Researcher: A helix-borne tyrosine marks this site on a Pontibacter STAS/SEC14 domain-containing protein.

The target is: MMISRNNTSEVRFDPLHDRLQVHCSRSFDSAGFRSSLLEALTFAKAHYVKHWLLDLREIGELSEEDETWVYAQLFPEMMMTLGEENYLAVLIPEPCYQHLLKESGAEGLTSYNSFIIIHNFYEPEKAHAWLNRRSPHAA

The starting nanobody, numbered sequentially, is: QVQLQESGGGLVEAGGSLRLSCLGSGLLSNFLSVGWFRQAPGKEREFVASIDVIGSSTNYADSVKGRFTISRDNAKNTVYLQMSSLKPEDTAVYYCAGRGLTSPNVWGQGTQVTVSS

Co-folded model of the target and the binder:
């Protein structure tokens, strides 16, 4: 189900898996990206959706400014309105994934923020499986 | 890009304590999490501890759990690693790292910790 679409990003809701899916295209721009995430958040608040797939495989790394915006603006709003145990799977290009793994080991692929739990993937199947398990690891 | 600077390393006897500090040239809150890693001679870099910037959740490697404590002081823009009950196998270069959502880690230059038996 399409929620929103602009030049840079598409937001879909998968009612079967209760999941928001944000796909960023090669025509990336920050305003479009941020607008799409805010529209996704509006939908999540209205429908209590706590599982997110962010597909960045076409763009790779976000800029420092966009990452800071996510941590400083988007995440606090998610925490305040949706509470704990929001899950965010992030699909990145395989070279980016392998670099992150090499630098930090398996621990570097996951953030155990008690409000927003994040894991990086390069394989869509693994990202989907991770979100389907709904497994917060308290370890 | 933010630069990280570790301090507080040194030589300490087994059973002793040491406190490491990680200071950022920019706000550490611009990272998803800040953590400590270590690398002993001839070994791969390994995770030690991390603290998320939002929510202050912590995570520890099994080898240090109960002996090391990670904390942060937002007013001083600093993350600390309090190490106690130190063992010779804790001898390593300790690195502070800032983690982003999609980008490679930002690493400090490292500080040597040597635990004598």
């Amino acid at each position: 189900m399409m929620i929103s679409r602009n030049n840079t990003s598409e937001v879909r809701f998968d009612p079967l898996h209760d999941r928001l899916q944000v796909h960023c295209s090669r025509s990336f721009d920050s305003a479009g990206f941020r607008s799409s995430l805010l529209e996704a958040l509006t939908f999540a608040k209205a429908h209590y959706v706590k599982h997110w797939l962010l597909d960045l495989r076409e763009i790779g790394e976000l800029s420092e400014e966009d990452e800071t915006w996510v941590y400083a603006q988007l995440f606090p709003e998610m925490m305040m309105t949706l509470g704990e145990e929001n899950y965010l799977a992030v699909l990145i290009p395989e070279p980016c994934y392998q670099h992150l793994l090499k630098e930090s080991g398996a621990e570097g692929l996951t953030s155990y923020n008690s409000f927003i739990i994040i894991h990086n993937f390069y394989e869509p199947e693994k990202a989907h499986a991770w979100l389907n398990r709904r497994s917060p690891h308290a370890a | 890009q933010v630069q990280l600077q570790e301090s507080g390393g040194g030589l300490v006897e087994a059973g002793g304590s040491l406190r490491l500090s990680c200071l950022g040239s920019g706000l550490l809150s611009n990272f998803l999490s800040v953590g400590w890693f270590r690398q002993a001679p001839g070994k791969e870099r390994e995770f030690v501890a991390s603290i998320d910037v939002i929510g202050s959740s912590t995570n520890y490697a099994d080898s240090v759990k109960g002996r090391f404590t990670i904390s942060r002081d937002n007013a001083k823009n600093t993350v600390y690693l309090q190490m106690s009950s130190l063992k010779p196998e804790d001898t390593a270069v300790y690195y502070c790292a800032g983690r982003g959502l999609t980008s490679p880690n930002v690493w400090g230059q490292g500080t040597q910790v040597t635990v004598s038996s």

Modeller: That is target Tyr71, which meets binder Leu32 in CDR1, Ile54 in CDR2 and Leu101 in CDR3. All structures and binding outcomes here are computed, not measured.

Researcher: Is changing binder leucine 32 to threonine, aspartate 52 to glutamate and glycine 100 to alanine an improvement or a regression?

Modeller: A large predicted regression, with no reliable placement. Threonine may weaken Leu32's hydrophobic contact with target Tyr71, Phe75 and Ile118.

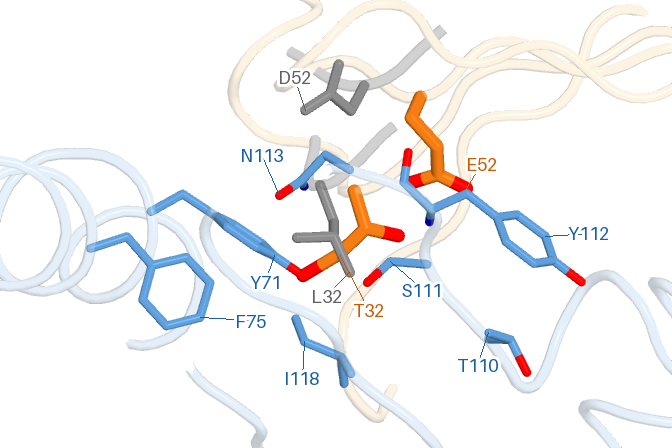
Aspartate 52 to glutamate and leucine 32 to threonine (old gray, new orange) near target Tyr71 and Asn113 (blue). Throughout, dashed lines are the polar contacts of just the one model drawn; the text follows the consensus of the predictions, so the two can differ.

Researcher: How does leucine 32 to valine with asparagine 105 to lysine stack up?

Modeller: Far behind in predicted binding. The pose is uncertain, but lysine may forfeit Asn105's hydrogen bond to target Ser104.

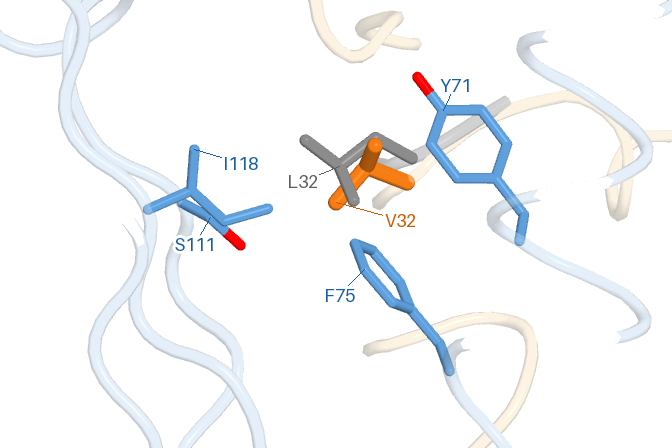
Leucine 32 to valine near target Tyr71 and Phe75.

Researcher: Could leucine 32 to methionine, arginine 99 to serine, serine 103 to phenylalanine and proline 104 to valine cost some grip?

Modeller: Yes, the predicted grip loosens greatly. No dependable pose emerges, though serine probably cannot reach Arg99's hydrogen-bond partners, target Gly108 and Asn120.

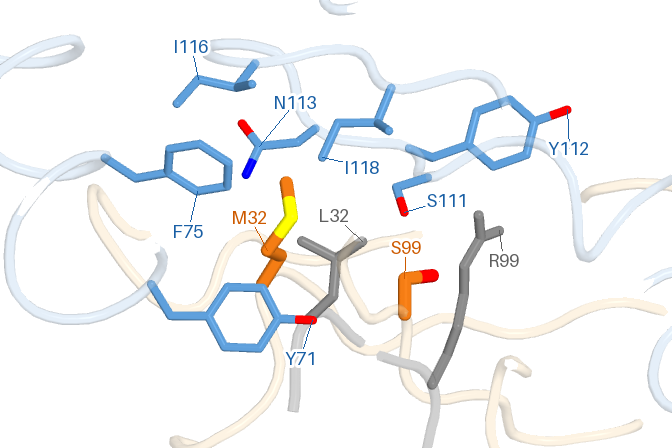
Leucine 32 to methionine and arginine 99 to serine near target Tyr71 and Ile118.

Researcher: Would you expect phenylalanine 31 to tyrosine, serine 57 to glutamine, glycine 100 to serine and leucine 101 to glycine to loosen the hold?

Modeller: Yes, the modelled hold weakens sharply, leaving placement unclear. Glycine has no side chain to replace Leu101 against target Val90 and Ile118.

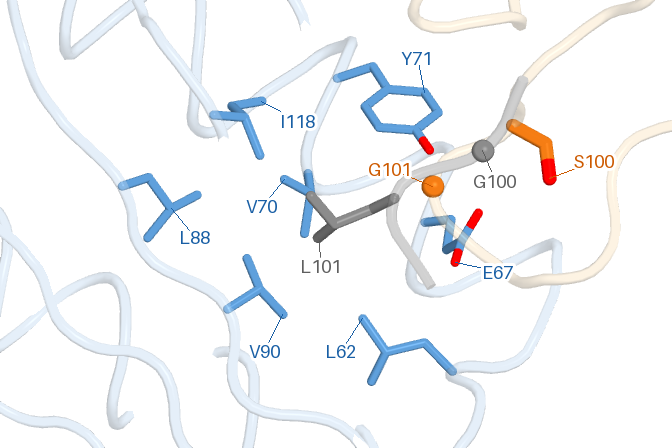
Leucine 101 to glycine and glycine 100 to serine, overlaid on the earlier pose, near target Glu67 and Val90.

Researcher: Do leucine 32 to isoleucine, isoleucine 54 to valine and asparagine 105 to glycine improve binding?

Modeller: No, they are a predicted step backward. The geometry is unresolved, but reshaping two hydrophobic side chains may spoil the fit around target Tyr71.

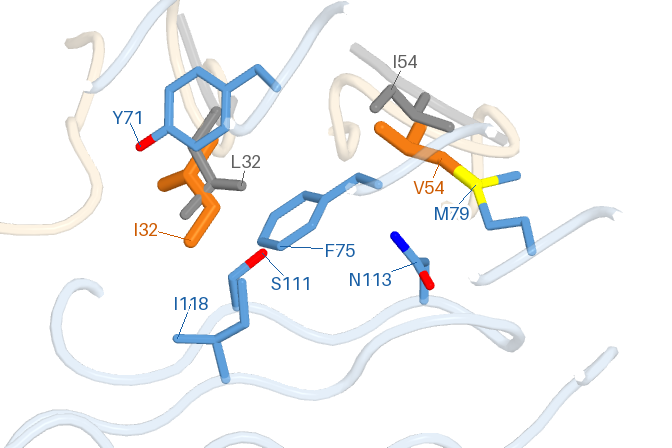
Leucine 32 to isoleucine and isoleucine 54 to valine near target Tyr71 and Met79.

Researcher: Should leucine 32 to valine and isoleucine 54 to valine go into affinity maturation?

Modeller: No, they undermine predicted binding, so the start remains the running best. Shorter side chains may fall short of target Phe75 and Met79, though no trustworthy pose confirms this.

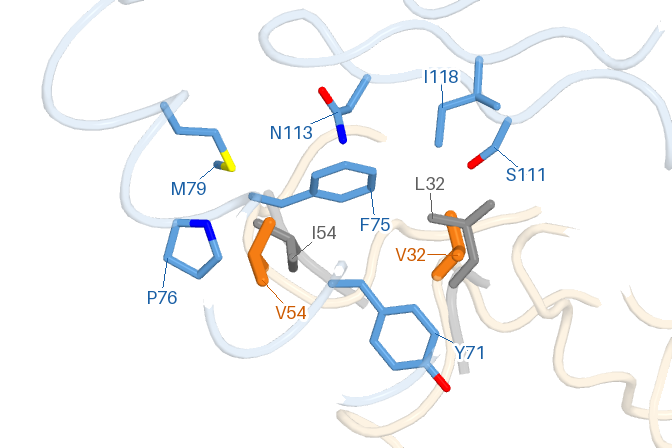
Leucine 32 to valine and isoleucine 54 to valine near target Phe75 and Met79.

Researcher: Is serine 103 to arginine with proline 104 to valine an improvement or a regression?

Modeller: A predicted improvement, and the new running best. Position 103 trades hydrogen bonds to target Glu67 for a salt bridge with target Glu61. That may outweigh Val104 losing proline's contacts with target Glu61 and His99.

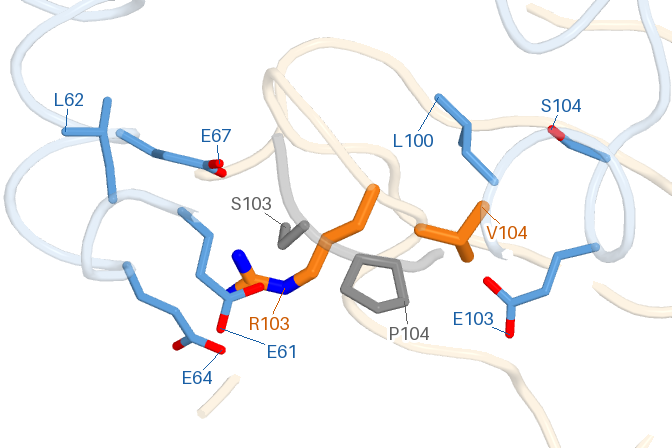
Serine 103 to arginine and proline 104 to valine near target Glu61 and Glu67.

Researcher: How does leucine 101 to isoleucine with arginine 103 to leucine compare with that?

Modeller: Far behind in modelled binding. Leu103 still touches target Glu61 but cannot pair with its charge, while Ile101 shifts from target Val90 and Ile118 toward Val70 and Tyr71.

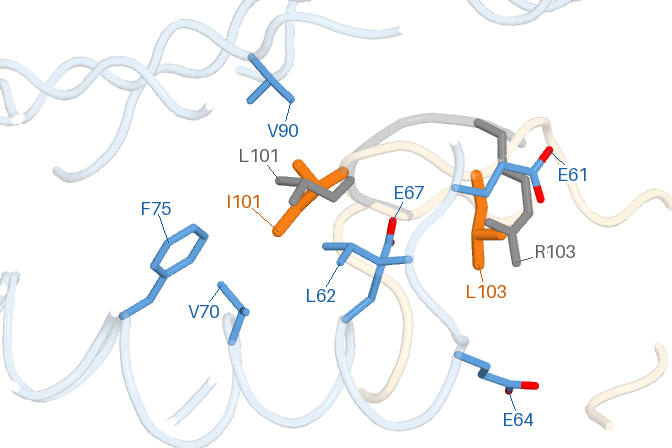
Leucine 101 to isoleucine and arginine 103 to leucine near target Glu61 and Val90.

Researcher: Could asparagine 30 to serine, aspartate 52 to asparagine and arginine 103 to serine cost some grip?

Modeller: Yes, the predicted grip loosens. Ser30 gains a backbone hydrogen bond to target Tyr71, and Asn52 bonds to target Ser111 and Tyr112, apparently too little to offset the lost salt bridge.

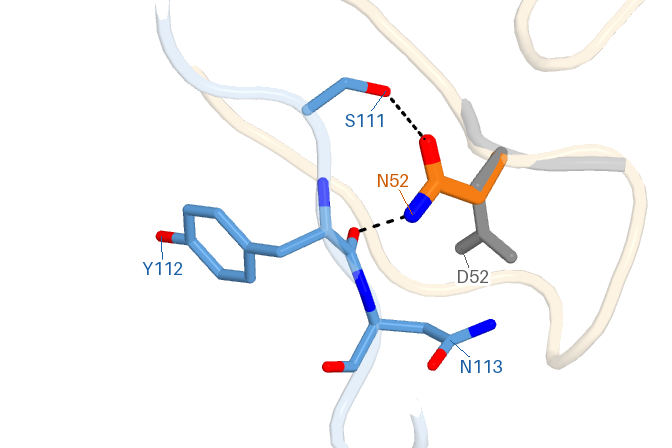
Aspartate 52 to asparagine near target Ser111 and Tyr112.

Researcher: Would aspartate 52 to tyrosine and arginine 103 to isoleucine loosen the hold?

Modeller: Yes, the expected hold is much weaker. Tyr52 spreads across target Ser111, Tyr112 and Asn113, but losing the charge pair with target Glu61 may again matter more.

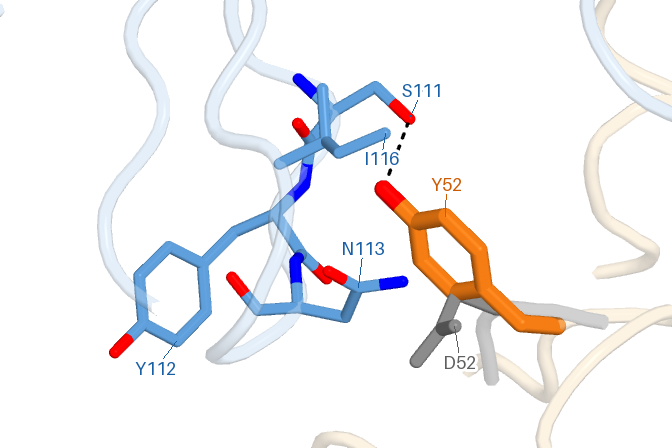
Aspartate 52 to tyrosine near target Tyr112 and Asn113.

Researcher: Do leucine 101 to isoleucine and threonine 102 to phenylalanine improve on the running best?

Modeller: No, predicted binding takes a large step backward. Phe102 gains contacts, including target Leu56 and Val90, but Ile101 leaves Val90, and binder residues 99 and 101 lose potentially important hydrogen bonds to target Asn120.

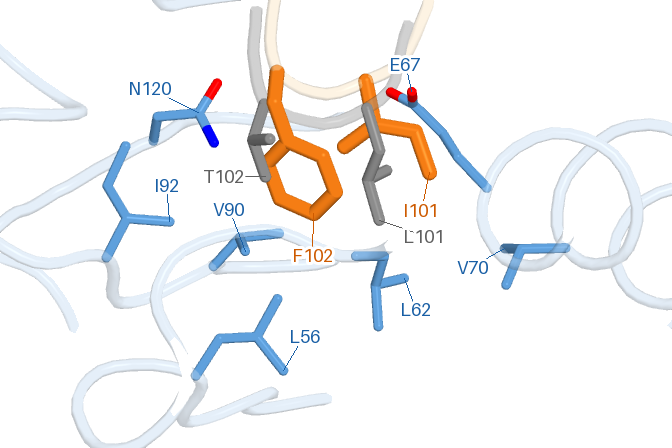
Leucine 101 to isoleucine and threonine 102 to phenylalanine near target Val90 and Asn120.

Researcher: Should glycine 55 to valine, asparagine 59 to histidine and glycine 100 to tyrosine go into affinity maturation?

Modeller: Yes, predicted binding improves, making this candidate the running best. Val55 rests against hydrophobic target Met79 and Phe115, while Tyr100 lies along target Glu67 and hydrogen-bonds to Glu64. Either could help; His59 makes no consistent contact.

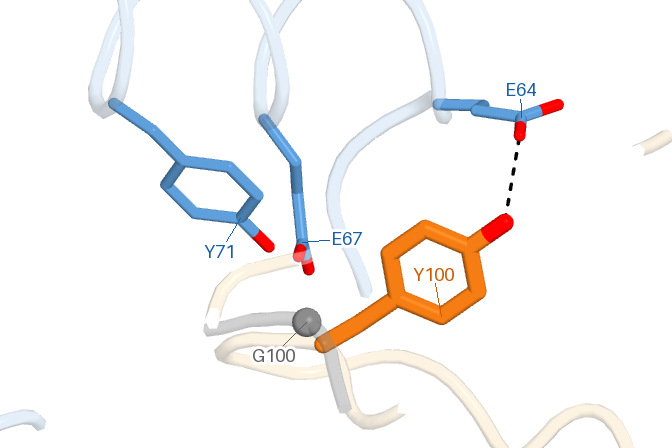
Glycine 100 to tyrosine near target Glu64 and Glu67.

Researcher: Are tyrosine 100 to arginine, threonine 102 to leucine, valine 104 to lysine and asparagine 105 to arginine an improvement or a regression?

Modeller: A large predicted regression, with no settled pose to explain it. Extra positive charge apparently cannot replace the original hydrogen bonds to target Glu64, Glu67 and Ser104.

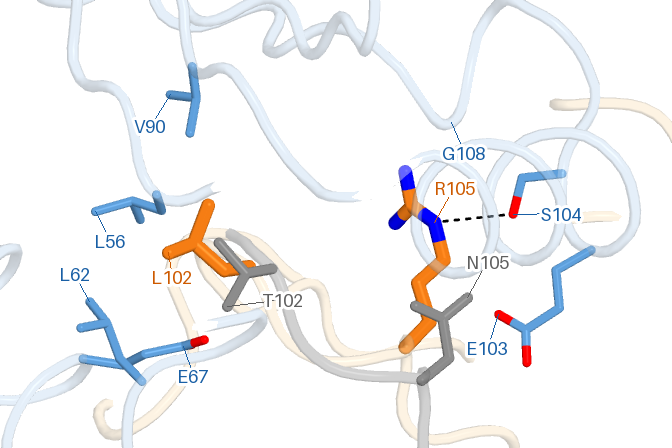
Threonine 102 to leucine and asparagine 105 to arginine near target Leu62 and Ser104.

Researcher: How does asparagine 30 to tyrosine with asparagine 105 to arginine stack up?

Modeller: Behind the running best in predicted binding. Tyr30 meets target Thr68 and Arg105 reaches target Gly108, but hydrogen bonds from position 105 to target Glu103 and from binder Arg99 to target Glu107 disappear, possibly costing more.

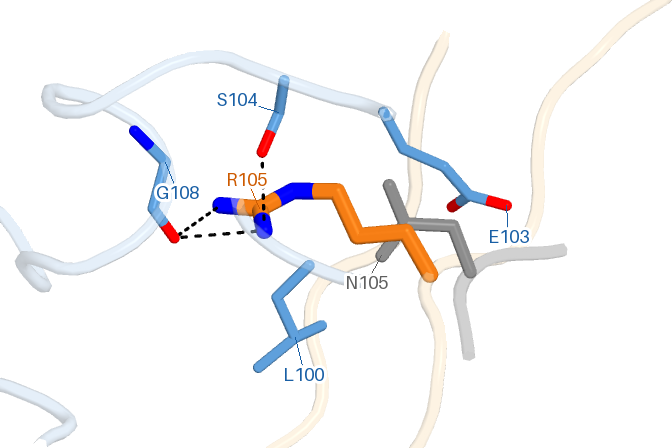
Asparagine 105 to arginine near target Glu103 and Gly108.

Researcher: Could serine 50 to threonine, isoleucine 54 to glutamine, threonine 102 to valine and valine 104 to arginine cost some grip?

Modeller: No, the predicted grip tightens, and all four are kept. Thr50 meets target Tyr112, Gln54 hydrogen-bonds to target Tyr71's backbone, and Arg104 to target His99. Val102 trades threonine's hydroxyl for nonpolar contact with target Leu56 and Ile92. No single substitution can claim the credit.

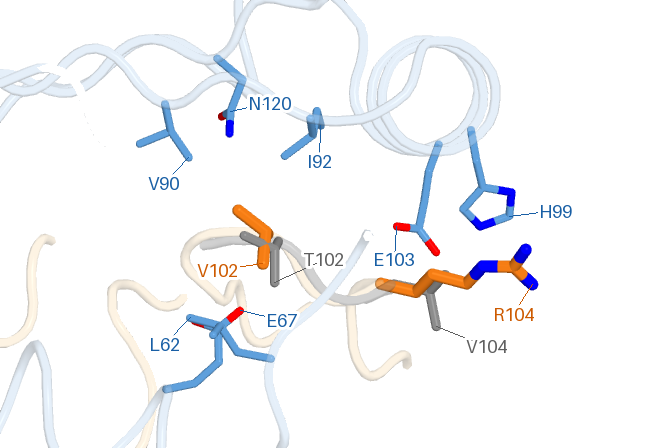
Threonine 102 to valine and valine 104 to arginine near target Ile92 and His99.

Researcher: Which candidate is best overall?

Modeller: That one, far ahead of the start in predicted binding: QVQLQESGGGLVEAGGSLRLSCLGSGLLSNFLSVGWFRQAPGKEREFVATIDVQVSSTHYADSVKGRFTISRDNAKNTVYLQMSSLKPEDTAVYYCAGRYLVRRNVWGQGTQVTVSS

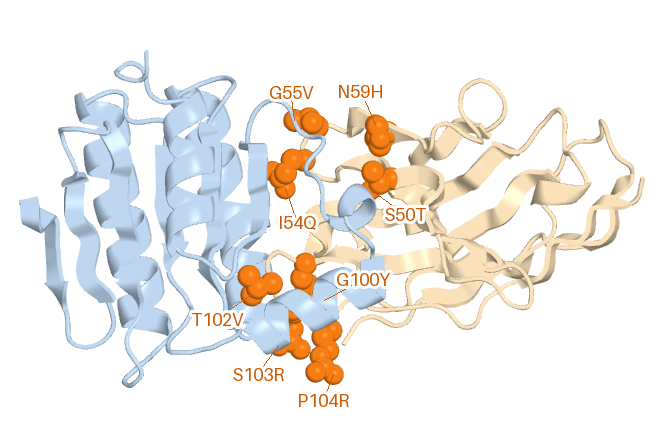
The final complex, target pale blue and binder pale orange, with changed side chains as orange spheres.

Researcher: What does this target want from a binder?

Modeller: The predictions favor binder Leu32 and Leu101 against the target's hydrophobic Tyr71, Phe75, Val90 and Ile118, with compact valines at binder positions 55 and 102. Around them, they favor hydrogen bonds from binder Asp52, Gln54, Arg99, Tyr100, Arg104 and Asn105. Binder Arg103 seems to suit the acidic patch, although it ends up against target Glu64 and Glu67 without its Glu61 salt bridge.

Substitutions come in groups, so individual roles are inferred, but the predictions disfavor candidates that replace either leucine, Asp52 or Asn105, or remove either Arg99 or Arg103. More contacts or more positive charge alone do not ensure better predicted binding.